Student: The target is the HTH crp-type domain of the Bacillus subtilis anaerobic regulatory protein: HGKKGALYSTLIRLSNSYGVERSDGILINIVLTNQDLAKFCAAARESVNRMLGDLRKKGVISIDESGKIILHKRD

The starting antibody Fv is: VH: QITLKESGPTLVKPTQTLTLTCTFSGFSSSNSVVGISWIRQPPGKALEWLALIEGDNNTYNNPSLKSRLTVTKDTSKNQVVLTMTNMDPVDTATYYCARGLLYSGFDYWGQGTLVTVSS VL: DIQMTQSPSSLSTSVGDRVTITCRASQGISDNLAWYQQKPGKAPKLLIYEASSLQSGVASRFSGSGSGTDFTFTISSLQPEDVATYFCQQDDSYPFTFGQGTKLEIK

A model of the two together, with the target as the first chain:
């Protein structure tokens, strides 16, 4: 629900298509720009950065050393 | 592994334009969460953030210097270039490029290059 | 611009002592604060991000706390290799701004 829900759903879908299993979750193994994510989520690029930051602070995602997104599994 | 290195002139005369290049490796600068900043430090003084370029080439300049700064990126060369016009002796500083991920501080820095502005 | 004010400006203590440095923002910045260590002639090294998160590879004696406008950086037991200048930085709003630094020495 809402723009953050659309972003999360997009990350799930990308993990199904480009995901690589890891001990800490699923690495989304592609390079995407914030503009690309904004298109998928119908959100402005600036709000995508803030939403990604919020997801990281909540432990929903992490960012690896190369800048790729790791989607964490729930218990 | 992840590295950044600044290159360019070390001595510049007042009114001249400074061009510095940050050459990096070990990460993609097109990545959505990656930003590369220029930061300077005058001798014995605080760090000053100058500008940021993001993965989609959006730029943000420090407003106190914004008319003097241009930042560009060449992703094929893994380079970010800072251009700073109308140099003055107060611009003498060590200039760094640094990488940041999604508001997690600057986790990798170049070694810095001292630029002296003197007639 | 958000002004970052550190205290003290310098500090001289003994090995094994607890060190506390504070940083105050001129307006609320949530937890969007980082702490860096800088040794002479070297680039800054990130120690703490998001006010309290320890950067990978950084010793556990370093810690941070706070939110809003008041932040604290702590070295639980000072080691000889910790002689450096320490500074905070906010990344809540552009332009990003840094504190003036705290020079730490061993007496």
């Amino acid at each position: 629900h809402g723009k953050k829900g659309a972003l999360y759903s997009t990350l799930i879908r990308l993990s199904n298509s480009y995901g690589v299993e890891r001990s800490d979750g699923i690495l989304i193994n592609i390079v995407l720009t914030n503009q690309d994510l904004a298109k998928f989520c119908a959100a402005a690029r600036e709000s995508v950065n803030r939403m990604l930051g919020d997801l990281r602070k909540k432990g929903v995602i992490s960012i690896d050393e190369s800048g790729k997104i790791i989607l964490h599994k729930r218990d | 592994q992840i590295t950044l290195k600044e290159s360019g002139p070390t001595l510049v005369k007042p009114t001249q334009t400074l061009t510095l290049t940050c050459t990096f490796s070990g990460f993609s600068s097109s990545n959505s969460v990656v930003g590369i900043s220029w930061i300077r430090q005058p001798p014995g003084k605080a760090l000053e953030w100058l500008a940021l370029i993001e993965g989609d080439n959006n730029t943000y300049n420090n407003p106190s210097l914004k008319s003097r700064l241009t930042v560009t990126k060449d992703t094929s060369k893994n380079q970010v270039v800072l251009t700073m016009t109308n140099m003055d002796p107060v611009d003498t500083a060590t200039y760094y490029c640094a990488r940041g991920l999604l508001y997690s501080g600057f986790d990798y820095w170049g070694q810095g290059t001292l630029v002296t502005v003197s007639s | 611009d958000i002004q970052m004010t550190q205290s003290p400006s310098s500090l001289s203590t003994s090995v094994g002592d607890r060190v506390t440095i504070t940083c105050r923002a001129s307006q609320g910045i949530s937890d969007n604060l980082a702490w860096y260590q800088q040794k002479p002639g070297k680039a800054p090294k990130l120690l703490i991000y998001e006010a309290s998160s320890l950067q990978s590879g950084v010793a556990s004696r370093f810690s941070g706390s706070g939110s809003g406008t008041d932040f604290t950086f702590t070295i639980s037991s000072l080691q000889p290799e910790d002689v450096a200048t320490y500074f905070c930085q906010q990344d809540d709003s552009y332009p990003f701004t840094f504190g003036q630094g705290t020079k730490l020495e061993i007496k």

Tutor: Every structure and outcome here is a prediction, with no laboratory measurement behind it.

Student: Numbering each chain sequentially, the first design is VH S32->L/L102->I. How does it fare?

Tutor: The starting Fv has no reliable placement on the target, so the old contacts are unknown. This design scores below it. Its placement is also uncertain, leaving no structural explanation, and both substitutions are dropped.

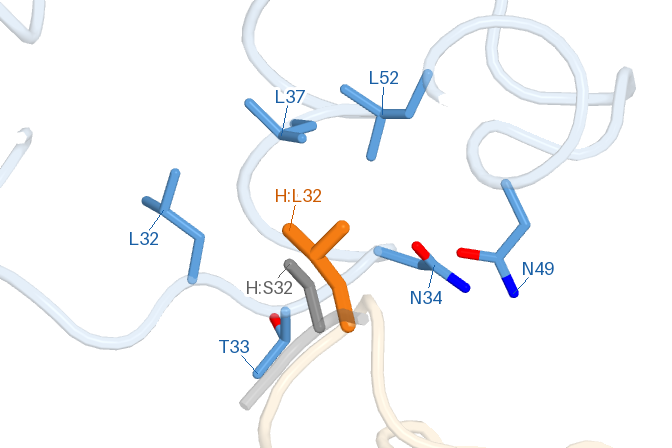
VH S32->L beside target L32, N34, L37 and L52, with the old side chain gray, the new one orange and target residues blue. Throughout, dashed lines are the polar contacts of just the one model drawn; the text goes by what most predictions agree on, which may be fewer bonds.

Student: What about VH S32->V alone?

Tutor: Again, the serine's contacts are unknown. Predicted affinity increases slightly, making this the best design so far. The valine's backbone hydrogen-bonds to that of target L32, and the residue nestles against target L32, T33, N34, L37 and L52. A nonpolar side chain probably suits this leucine-rich patch better than a hydroxyl.

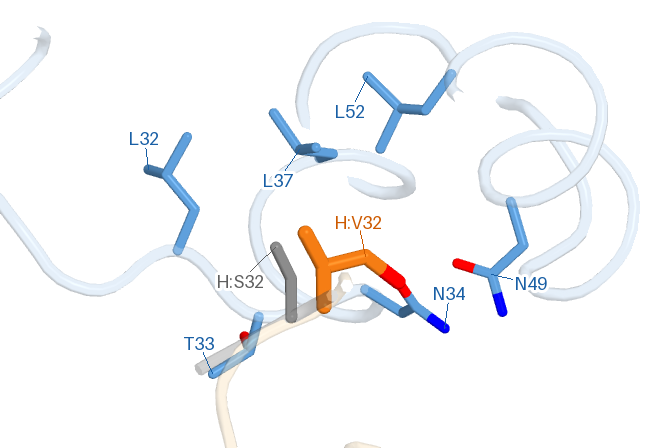
VH S32->V with target L32, T33, N34, L37 and L52.

Student: And VH Y60->E?

Tutor: The tyrosine has no consistent contact with the target. The substitution is predicted to be damaging and is discarded. The binding pose becomes uncertain, and no lost tyrosine contact explains why.

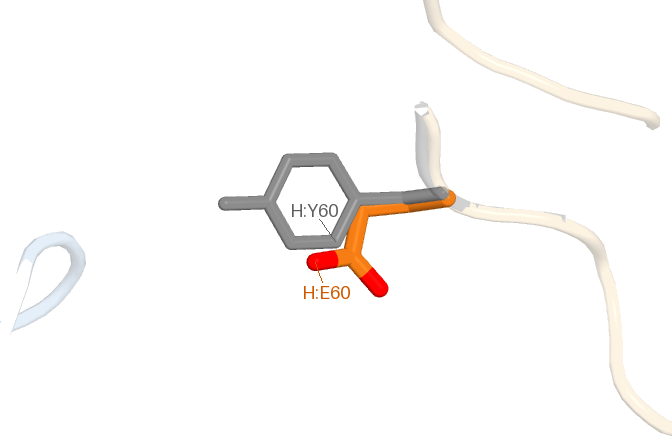
VH Y60->E, with the old binder overlaid on the new pose and no target residue close enough to draw.

Student: What happens with VH N31->K/D56->Q?

Tutor: VH N31 touches target V31 and G67, hydrogen-bonding to the latter's backbone. VH D56 rests against target N34 and forms a salt bridge with target R45. Predicted affinity decreases, so both residues stay. The variant cannot be placed reliably. Neutral glutamine cannot keep the salt bridge, which may matter, but the lysine could also be responsible.

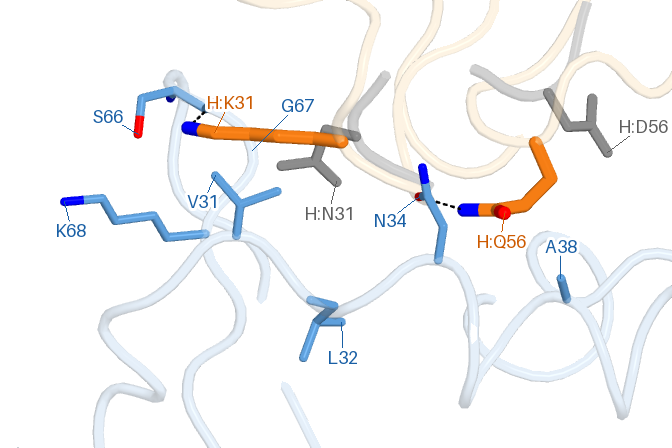
VH N31->K/D56->Q with target V31, N34 and G67.

Student: How about VH D56->S/L102->D?

Tutor: VH D56 meets target N34 and R45, while VH L102 lies against target L52. The pair is inferior by the score and is set aside. No dependable pose emerges. Losing the salt bridge and putting a charge beside a leucine are both plausible costs.

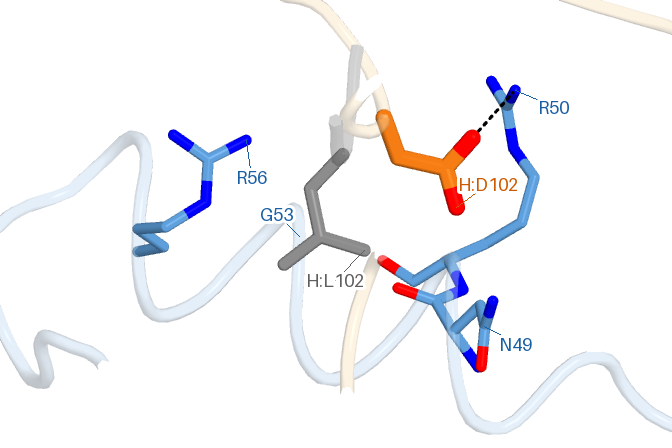
VH L102->D with target N49, R50, G53 and R56, the old binder overlaid on the new pose.

Student: What does VH Y60->K/VL S53->T do?

Tutor: Neither original residue steadily engages the target. The design scores slightly above the best so far, and both substitutions carry forward. The new residues make no lasting contact either, so contacts don't explain the gain. Target E46 nearby might favor lysine over the earlier glutamate, but the VL substitution could equally contribute.

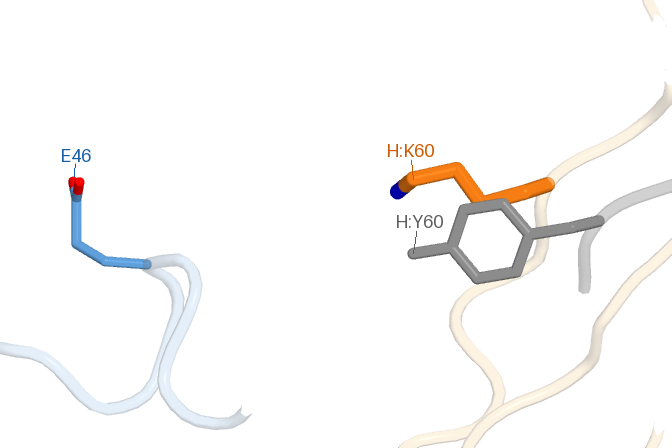
VH Y60->K with target E46.

Student: And VH N31->L/V32->I?

Tutor: VH N31 touches target V31 and bonds to target G67. In the current model, VH V32 sits against target L32, T33, N34 and L37, with backbone hydrogen bonds to target L32 and N49. Predicted affinity is essentially unchanged, and the pair is not adopted.

The leucine touches target V31, L32 and G67 without the hydrogen bond. The isoleucine keeps the backbone pairing with target L32, contacts target N34, L37, R45, V48 and L52, and bonds through its backbone to that arginine. Added nonpolar contact may offset the lost G67 bond.

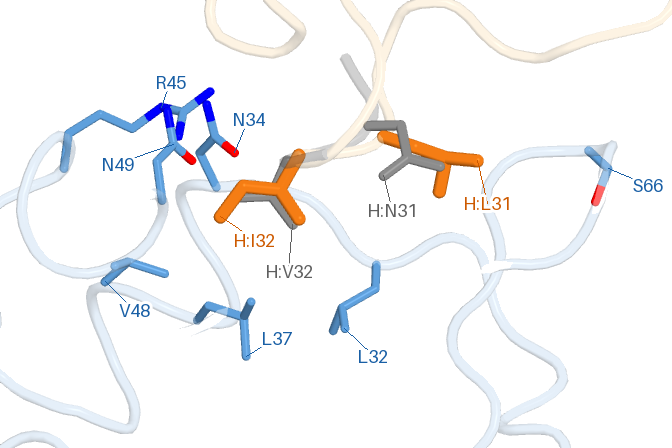
VH N31->L/V32->I with target L32, N34, L37, R45 and V48.

Student: What about VH N31->S/V32->A?

Tutor: The starting contacts are the same, around target G67 and the leucine patch. The pair is predicted to be tolerated, scoring about level, so the best design so far stands. Serine keeps the bond to target G67. Alanine keeps the backbone pairing and touches target T33 and N34, but no longer reaches target L37. Shifts elsewhere, including a salt bridge from VH K60 to target E46, may compensate.

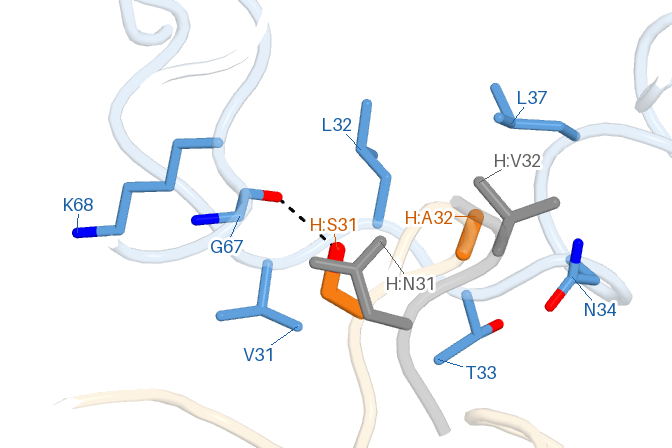
VH N31->S/V32->A with target L32, T33, N34 and G67.

Student: How does VH N31->S/Y103->K fare?

Tutor: VH N31 contacts target V31 and G67, while VH Y103 only grazes target N49 and R56. Predicted affinity increases greatly, and this becomes the best design so far. Serine retains the hydrogen bond to the target G67 backbone, and lysine just brushes target R56.

These contacts don't explain so large a gain. The serine also appeared in the previous design, where alanine might have masked a benefit, so neither substitution can take sole credit.

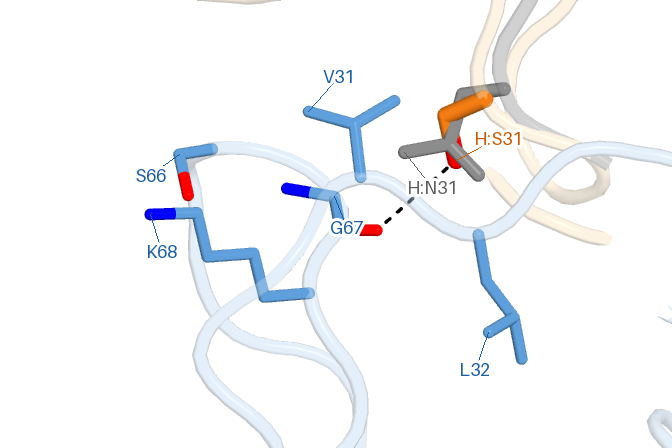
VH N31->S with target V31, S66 and G67.

Student: What if VH V32->S restores the starting residue?

Tutor: Here the valine contacts target L32, T33, N34, L37 and L52. The reversion scores far below the best design so far, so valine stays. Serine preserves the backbone pairing, adds another bond to the target L32 backbone and touches target N34. However, the packing against the leucines disappears, as does the bond from VH S31 to target G67. This single substitution suggests that hydrogen bonding cannot replace nonpolar contact here.

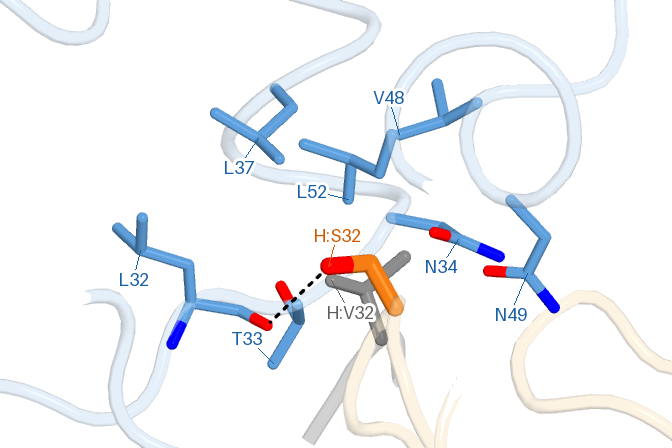
VH V32->S with target L32, N34, L37 and L52.

Student: And VL S93->D?

Tutor: That serine has no regular partner on the target. Predicted affinity holds about steady, and the substitution is not kept. Aspartate finds no partner either, which probably explains the tolerance, although VH N58 gains a hydrogen bond to target R45.

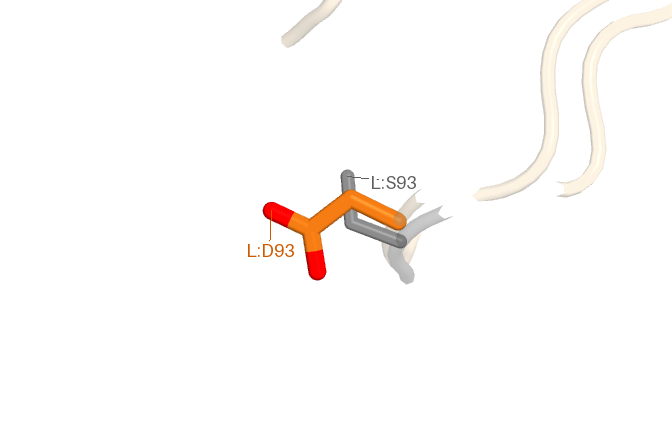
VL S93->D, with no target residue near enough to show.

Student: What comes of VH S31->T/D56->N?

Tutor: VH S31 bonds to the target G67 backbone, and VH D56 touches target N34 and salt-bridges target R45. The pair is predicted to be severely damaging and is dropped. The model no longer settles on a pose. Asparagine has roughly aspartate's shape without its charge, so the salt bridge is a suspect, though threonine's extra methyl group could also interfere.

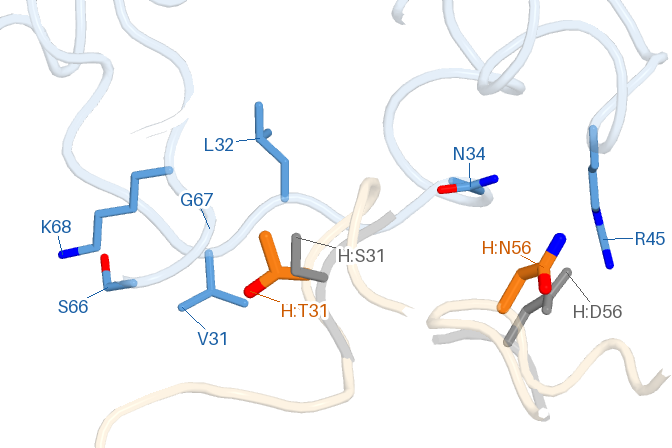
VH S31->T/D56->N with target N34, R45 and G67.

Student: What about VH S31->W/S104->D?

Tutor: Both serines make hydrogen bonds, VH S31 to target G67 and VH S104 to target R56. This design is far inferior by the score, and the serines remain. With no trustworthy pose, any reason is tentative. Aspartate could in principle suit an arginine, so tryptophan's bulk is a reasonable guess, but neither change is tested alone.

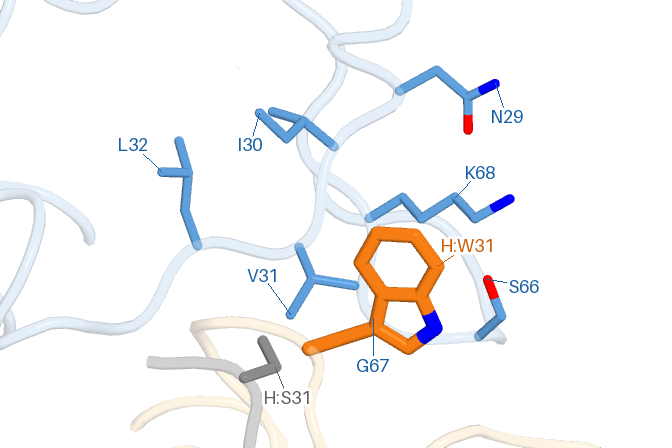
VH S31->W with target V31, S66, G67 and K68.

Student: And VH S28->I/V33->N?

Tutor: VH S28 touches target V31, and VH V33 rests on target I63 and G67. Predicted affinity decreases, so neither substitution is retained. Isoleucine still meets target V31, while asparagine touches target I63 and bonds to the target G67 backbone. Meanwhile, VH V32 loses target L37, and VH D56 loses close packing with target N34 and R45. The new bond may not repay those losses and the cost of a polar group beside target I63.

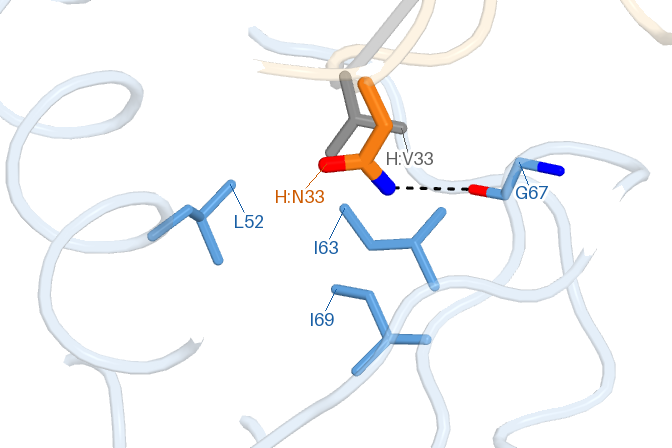
VH V33->N with target L52, I63, G67 and I69.

Student: How does VH N57->G/G100->S do?

Tutor: Neither residue keeps contact with the target. The pair is predicted to be slightly advantageous and is kept. The replacements make no persistent contact either. Glycine allows unusual backbone angles, so loop shape might be involved, but the contacts offer no explanation.

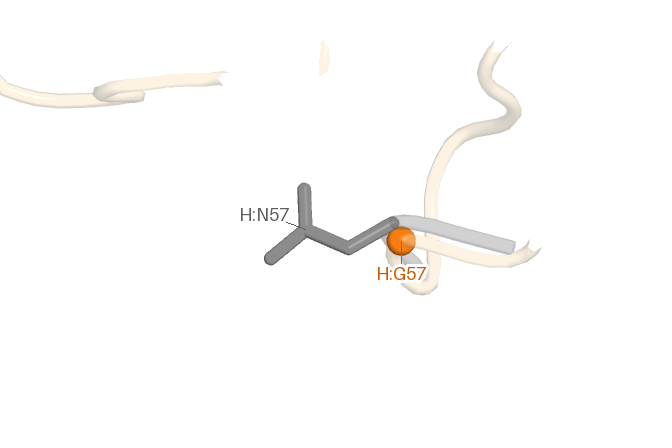
VH N57->G, with no target residue within drawing range.

Student: Which design is best overall?

Tutor: The one carrying VH N31->S/S32->V/N57->G/Y60->K/G100->S/Y103->K and VL S53->T: VH: QITLKESGPTLVKPTQTLTLTCTFSGFSSSSVVVGISWIRQPPGKALEWLALIEGDGNTKNNPSLKSRLTVTKDTSKNQVVLTMTNMDPVDTATYYCARSLLKSGFDYWGQGTLVTVSS VL: DIQMTQSPSSLSTSVGDRVTITCRASQGISDNLAWYQQKPGKAPKLLIYEASTLQSGVASRFSGSGSGTDFTFTISSLQPEDVATYFCQQDDSYPFTFGQGTKLEIK

It scores far above the start, and its interface is modelled with moderate confidence.

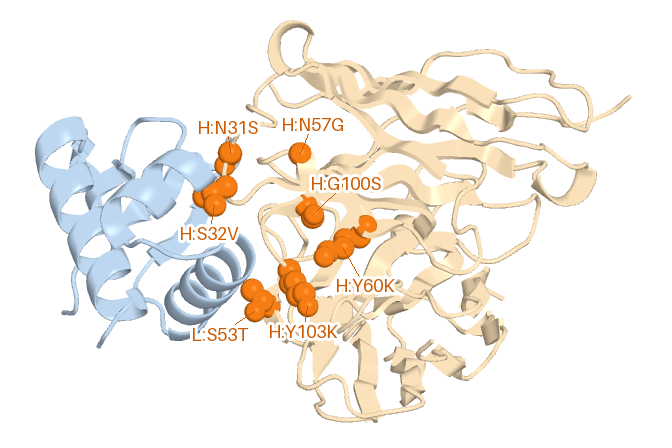
The final complex, with the target pale blue, the binder pale orange and side chains that differ from the start as orange spheres.

Student: So what does this target want from a binder?

Tutor: The predictions favor a compact nonpolar residue at VH 32, pairing backbones with target L32 and reaching target L37 and L52. Valine is best supported, with isoleucine and alanine tolerated in paired substitutions. They also favor a small hydrogen-bonding residue at VH 31 for target G67, and nonpolar VH V33, L101 and L102 around target I63.

Around that core, acidic residues meet the target's positive charges: VH E54 and D56 pair with target R45, VL E50 with target R56, and VL D31 with target K57. VH R99 and Y108 hydrogen-bond to target E65. Of these outer positions, only VH 56 is varied.

The predictions disfavor serine at VH 32 and glutamate at VH 60. Less certainly, because the substitutions come in pairs, they argue against removing the charge at VH 56, placing lysine or tryptophan at VH 31, or making VH 33 or 102 polar.